# A nanobody against a SLAP domain-containing protein

Our target was a SLAP domain-containing protein from Bacillaceae. The site combined helices and loops with a neighbouring set of strands, and the binder was a nanobody, with its three loops CDR1, CDR2 and CDR3.

Here is the target: MQTLQYESAWNKTISQQDRTLVEETFKKAALTADPIQFTPLRIDWNYKRELLVIVIVHNTTESDYTFNQEKLSLKLHDITLAEHTFTIPNLLVKAKTSMPWTFIFPVGSYQENSNIKDGRLEITR

And here is the starting nanobody: QLQLVESGGGLVQAGGSMRLSCAASRNISLSAMGWHRQAPGKQRELVAKIVDDSTEYADSVKGRFTISRDNTKNTVYLQMNSLKVEDTAVYYCAALLFSYDWAYWGQGTQVTVSS

Modelled complex:
Amino acid sequence: MQTLQYESAWNKTISQQDRTLVEETFKKAALTADPIQFTPLRIDWNYKRELLVIVIVHNTTESDYTFNQEKLSLKLHDITLAEHTFTIPNLLVKAKTSMPWTFIFPVGSYQENSNIKDGRLEITR
Amino acid sequence: QLQLVESGGGLVQAGGSMRLSCAASRNISLSAMGWHRQAPGKQRELVAKIVDDSTEYADSVKGRFTISRDNTKNTVYLQMNSLKVEDTAVYYCAALLFSYDWAYWGQGTQVTVSS
């Protein structure tokens, strides 16, 4: 049974309103058979102009997962709006577990596009 | 884009009190808010954090500093009492977006505590 969990720092900092949003988004997620998949939460920028892609990461498999040199793309239809390779040793997504996470796309890895907030994150194949 | 503007800093005698304000350009109830400080030659450190009604403080200021907020004014406050020379620093207001890095920062306000 898929469960929602929070990385420890997330548990200490997430407001109740944001926690409710994550919980409702998780309950409504229509998960596919894909082993690692993402449900959007929010896209924004930080003060350094890095693109923040905030999602629920779903591990539907029976094995723990971590991001190691994993290439991710932010796509709108067939257009690649951002692309970056991630190694995140602090993010352990346990078997049958979903976790919110922020993926940071550095300056230069994303296109300035008025529709970027409609983009969807995927693992690049 | 969220903008944060600090005010209320200045010169104060040791033992005195000061209240810092941080005005946000939009609703801040969806984020954890915090005050950080950076003394000359030192690393920036978290001083106080507020998430909903829960607060957390650095050991060096616990019992002397109080963080609070007024969501109707989109403002976060830091009340600083029993100030020490060691509290001299530039104080920054910051916000977390969900749980990630402190994504939004103000430009800072100088607090100088004289003996």

Nothing here was measured: the structures were predicted, and every verdict on binding was inferred from them. Numbering runs sequentially along each chain and follows no antibody scheme. A script chose each replacement and applied it to the running best, initially the starting design.

## Facing the target from A9 to D18

Let's begin in CDR3, with S99G. The binder's serine lay against target W10 and hydrogen-bonded to T13 and to the backbone of A9 and W10. Given this replacement, the model expected essentially unaltered binding, so it was not kept. The glycine backbone bonded to target T13, while binder F98 gained contact with target L21, and binder Y100 with target L52. Those gains may have offset the lost serine contacts.

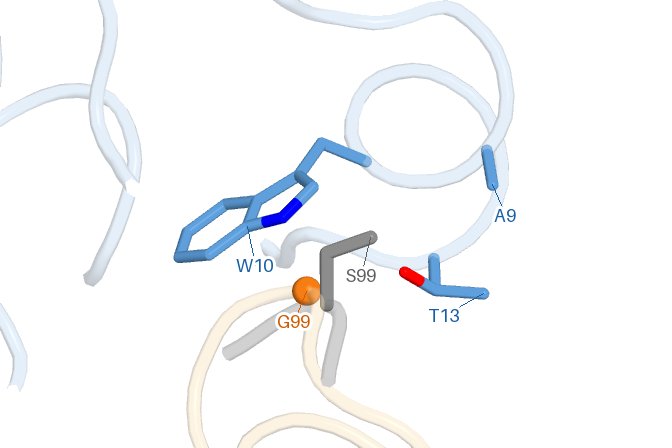
S99G beside target A9, W10 and T13, with the old side chain in gray, the new one in orange and target residues in blue. Only one of the repeated predictions is pictured each time, with dashes for its possible hydrogen bonds; the discussion ignores those that don't recur across predictions.

In CDR2, V51N put a polar amide in place of a valine that only grazed target T13, I14 and S15. With it in place, predicted binding was weaker than for the running best. The model could not place this mutant reliably, so I can only suggest that the position suited a nonpolar side chain.

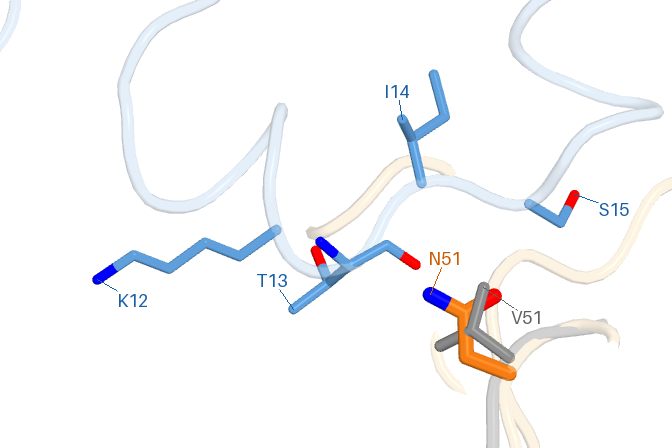
V51N with target K12, T13, I14 and S15.

V51F exchanged the same lightly engaged valine for an aromatic ring. Per the model, binding moved sharply downward, and no dependable complex emerged. Being nonpolar was evidently not enough, and the ring may have been too large.

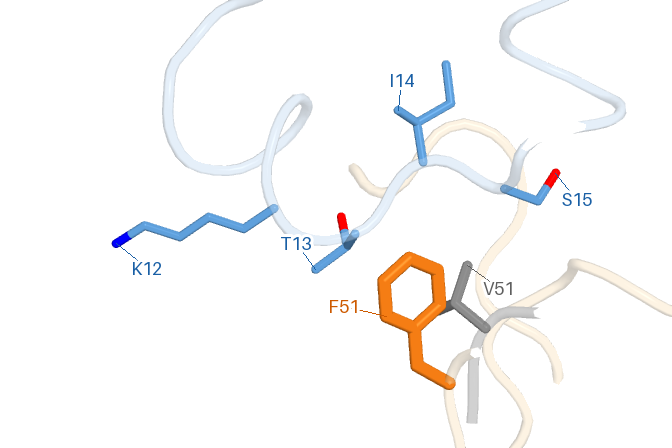
V51F with target K12 through S15.

Over in CDR1, L30F replaced a leucine that brushed target S15 and D18. As modeled, it appeared to leave binding unaffected. The phenylalanine only skimmed target Q17 and D18, which suggested a position with room to spare.

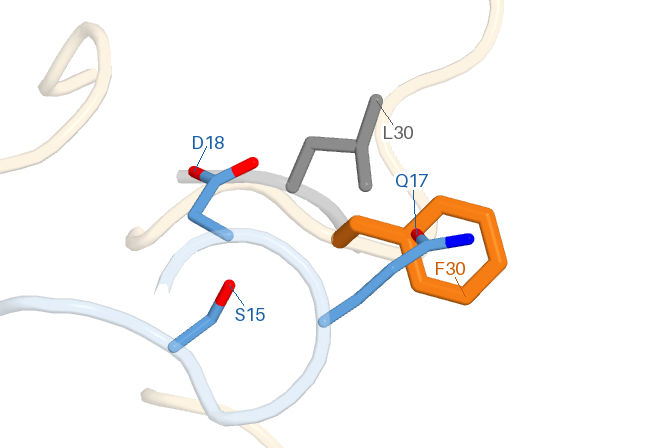
L30F near target S15, Q17 and D18.

## Across the strands and helices

R26N removed a CDR1 arginine that formed a salt bridge with target D44 but also sat near the positive charge of target R42. Given asparagine here, the model expected much the same binding. The new residue held no steady contact with the target. Perhaps losing an attraction and a repulsion together came out about even.

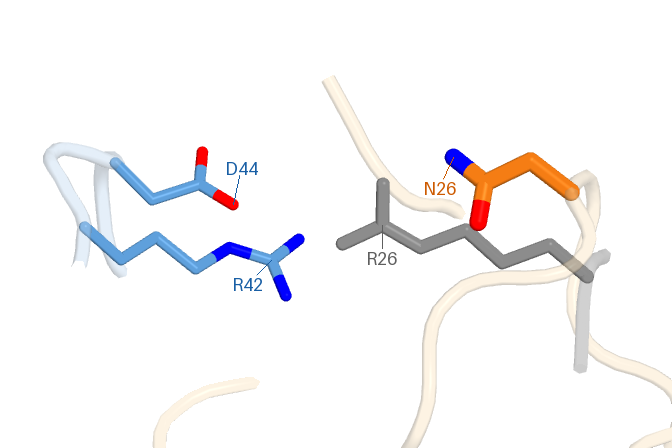
R26N with target R42 and D44.

S99R brought a long, charged side chain to the spot where serine had hydrogen-bonded to target A9, W10 and T13. With arginine in place, computed binding was weaker than for the running best, and the binder's placement was uncertain. Since glycine had been tolerated, crowding was a plausible cause.

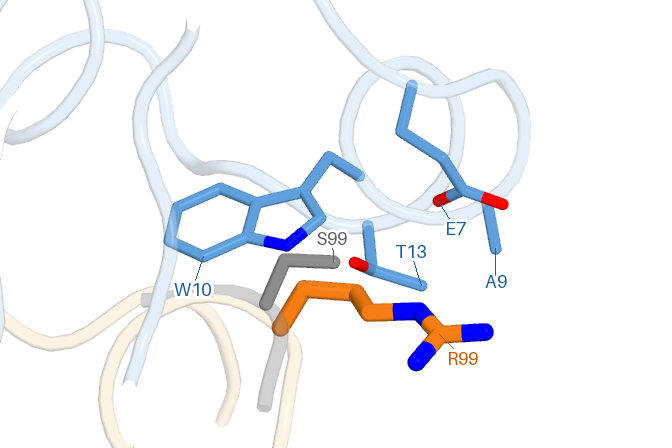
S99R with target E7, A9, W10 and T13.

S99I swapped that same serine, beside target W10, for a branched hydrophobic residue. Per the model, binding moved downward, with no trustworthy arrangement to inspect. Arginine and isoleucine share little except being larger than serine, which pointed to a limit on size.

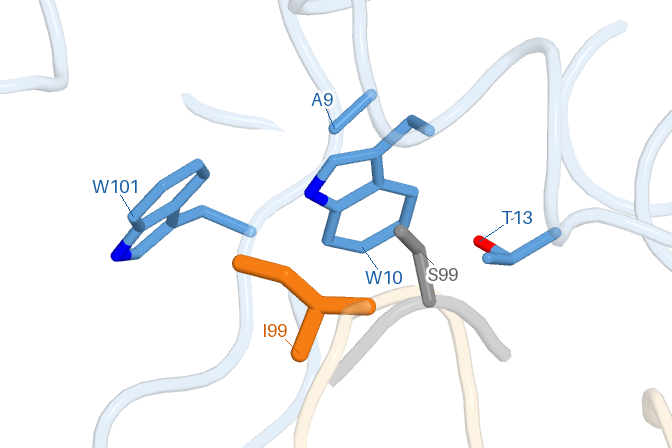
S99I with target A9, W10, T13 and W101.

The next mutant, A32Y, altered a CDR1 alanine in faint contact with target T13. In the model, this appeared to impair binding. The complex was too uncertain to read contacts from, but tyrosine may have crowded either the target or the binder's own loops.

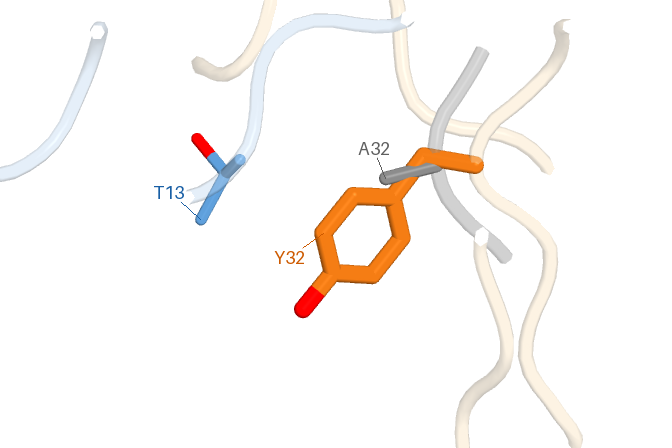
A32Y next to target T13.

At the end of CDR3, Y104N replaced a tyrosine that rested against target D44 and hydrogen-bonded to it. Given this change, the model expected diminished binding, and it settled on no clear placement. Asparagine can also donate a hydrogen bond, but it probably lacked the ring's reach and packing surface.

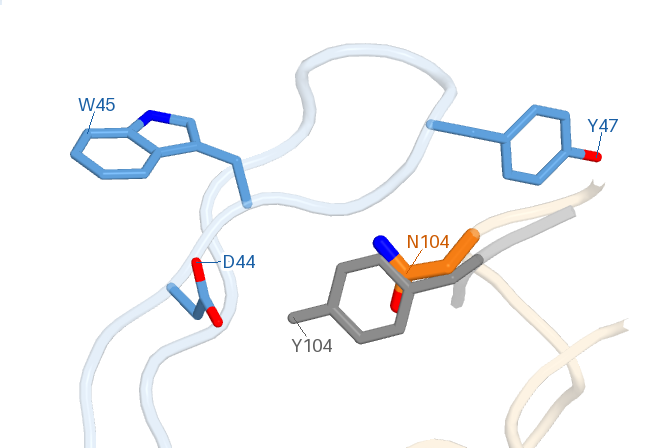
Y104N, laid onto the earlier design's pose, with target D44, W45 and Y47.

L30M offered a more flexible chain in place of the leucine at the fringe of target S15 and D18. With methionine there, predicted binding was about the same as for the running best. Its backbone hydrogen-bonded to target S15 and Q17, and it leaned on Q17. Notice that extra contacts brought no clear gain, possibly because such bonds merely replace bonds to water.

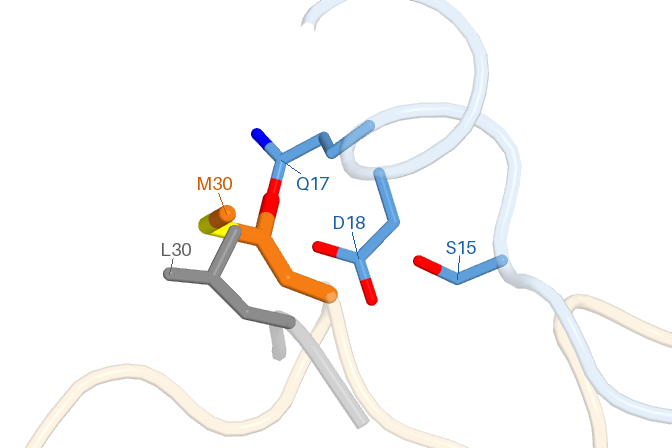
L30M near target S15, Q17 and D18.

L97V shortened a CDR3 leucine that nestled against R42 and I54 on the target's strands. Per the model, binding dropped relative to the running best, and the mutant could not be positioned with confidence. Valine is still hydrophobic, but it branches closer to the backbone and may have fallen short of that patch.

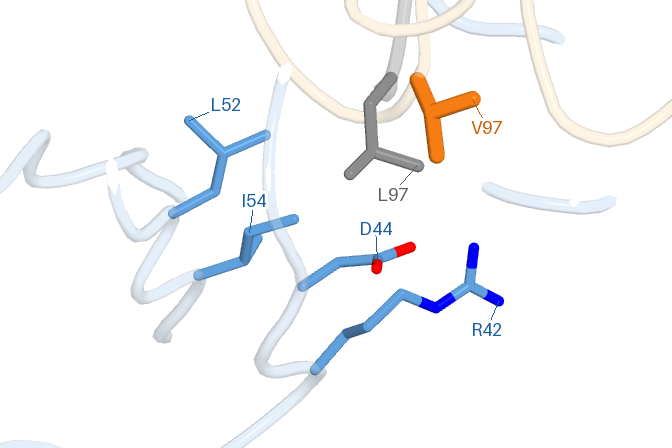
L97V with target R42, D44, L52 and I54.

V51E introduced a negative charge where valine had lightly met target T13, I14 and S15. As modeled, it appeared to impair binding severely, leaving no reliable complex. A charge is costly to shield from water. Taken with asparagine and phenylalanine, this suggested a snug, nonpolar space, perhaps one that also supported the binder's own fold.

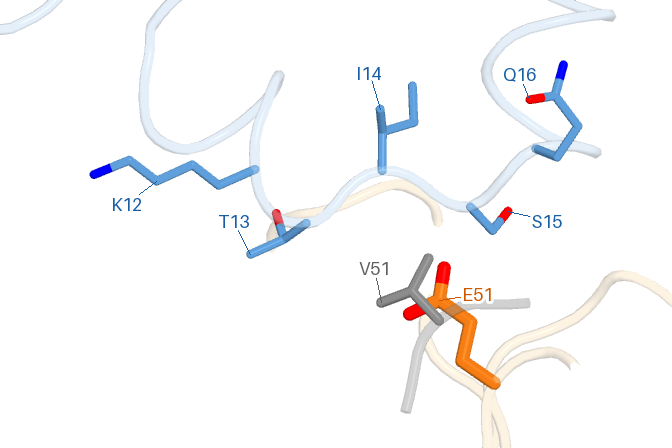
V51E with target K12 through Q16.

L30Y put tyrosine in place of the leucine bordering target S15 and D18. Given this replacement, the model expected binding to stay about level. The tyrosine lay against target Q17 and its backbone bonded to S15, while binder S99 gained a backbone hydrogen bond to target T13. This position seemed indifferent among the large side chains tried, and the starting design remained the running best.

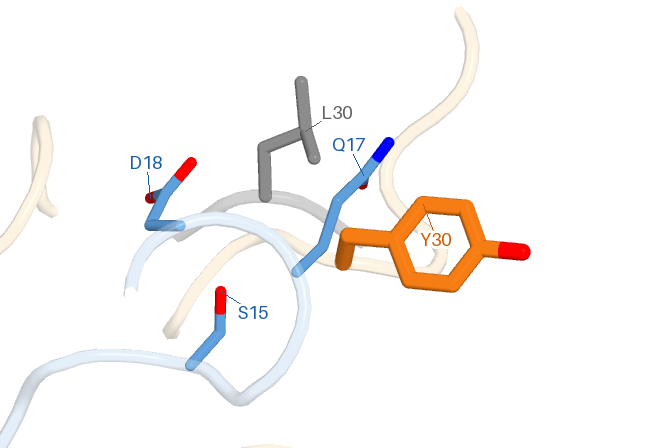
L30Y near target S15, Q17 and D18.

## CDR3 and its neighbouring loops

D101P placed a proline in CDR3, at an aspartate that had no consistent contact with the target. With it in place, predicted binding was far stronger, and this mutant became the running best. The proline made no steady target contact either. Elsewhere, binder S31 gained a hydrogen bond to target Q17, binder F98 reached target L21, and binder Y100 bonded to target N46, which binder A103 no longer lay against. Proline restricts the backbone, so it may have held the loop in a favorable shape, though removing the charge could also have mattered.

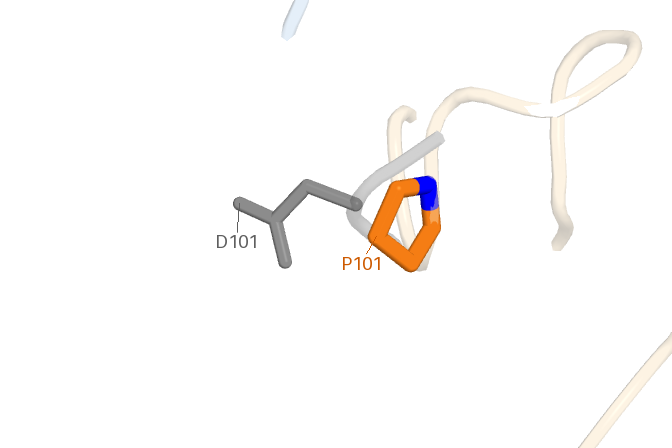
D101P, with the old binder laid onto the new pose and no target residue close enough to be drawn.

On that background, A32S added a hydroxyl to the CDR1 alanine, which now had no lasting target contact. Per the model, binding moved neither up nor down, and alanine stayed. The serine just reached target S15. Set beside the tyrosine result, this suggested that the position needed a small residue.

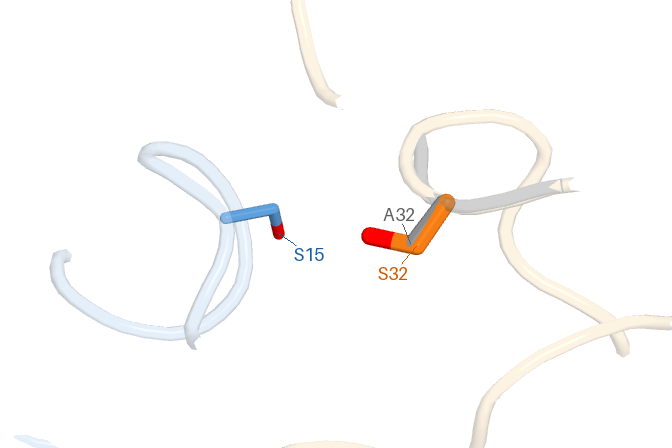
A32S next to target S15.

In CDR2, D52V replaced an aspartate that sat against target S15 and Q16 and hydrogen-bonded to the Q16 backbone. In the model, this appeared to impair binding greatly, and no convincing placement was found. Valine's side chain cannot accept a hydrogen bond, so a polar anchor had probably been lost.

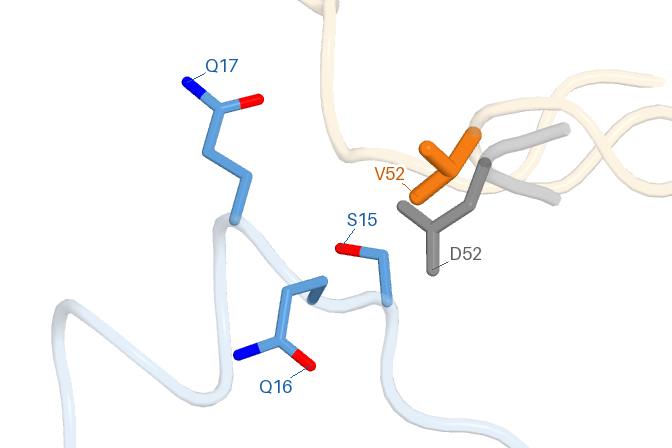
D52V, laid onto the earlier design's pose, with target S15, Q16 and Q17.

D52L exchanged the same aspartate, the partner of target S15 and Q16, for a residue closer to it in shape. Given leucine, the model expected greatly diminished binding, again without a dependable complex. Shape alone seemed insufficient, which strengthened the case that the carboxylate mattered.

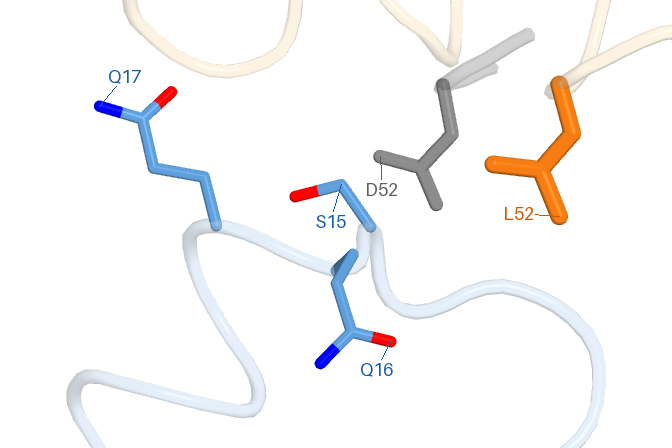
D52L with target S15, Q16 and Q17.

Back in CDR3, L96S put a small polar residue in place of a leucine that, in the running best, only grazed target T13. With serine in place, predicted binding was far stronger, and the replacement was kept. The serine itself had no steady target contact. Binder R26 regained its salt bridge with target D44, while coming near the like charge of target K117, and binder S29 gained a hydrogen bond to target D18. Binder S29 and S31 lost their bonds to target Q17, and binder D52 lost its packing against target Q16. Removing bulk may have let the loops settle differently, but these mixed changes do not explain so large a gain.

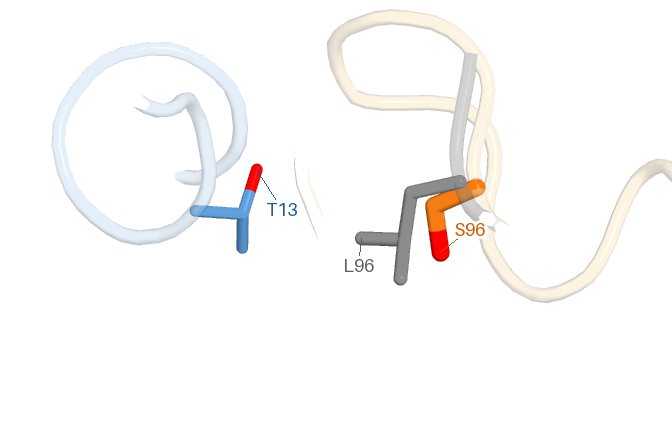
L96S next to target T13.

## The whole interface

The best design overall carried D101P and L96S. It was predicted to bind far better than the start, with a confidently modeled interface.

Here is its sequence: QLQLVESGGGLVQAGGSMRLSCAASRNISLSAMGWHRQAPGKQRELVAKIVDDSTEYADSVKGRFTISRDNTKNTVYLQMNSLKVEDTAVYYCAASLFSYPWAYWGQGTQVTVSS

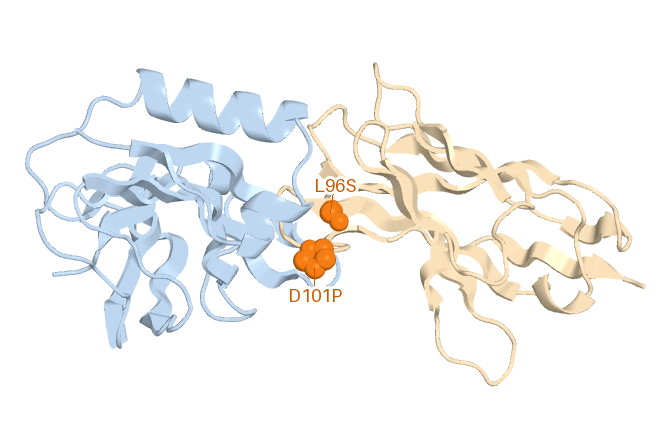
The whole final complex, with the target in pale blue, the binder in pale orange and the side chains that differ from the start as orange spheres.

So what did this target want? In the predictions, CDR3 supplied the hydrophobic centre. Binder L97 covered target R42 and I54, and binder F98 lay among target W10, D18, L21, V22, R42 and I54. Binder Y100 met target N46, L52 and I104, while the binder's A103 backbone and framework W105 engaged target Y47. Of these binder positions, only L97 was varied, so the case for the others rested on structure alone. Around that centre were polar links: binder Y104 and R26 to target D44, binder D52 to the target's Q16 backbone, and binder S29 and S31 to target D18.

On the binder, the predictions favored leucine's reach at 97, a hydrogen-bonding ring at 104, aspartate at 52, compact nonpolar valine at 51, and small residues at 32 and 99. Positions 26 and 30 tolerated what was tried. The things to avoid were bulk at 32 and 99, a large or polar residue at 51, hydrophobic replacements at 52, and shorter side chains at 97 and 104. And the predictions favored proline at 101 and, alongside it, serine at 96, two residues that made no steady contact with the target but may have shaped the loops that did.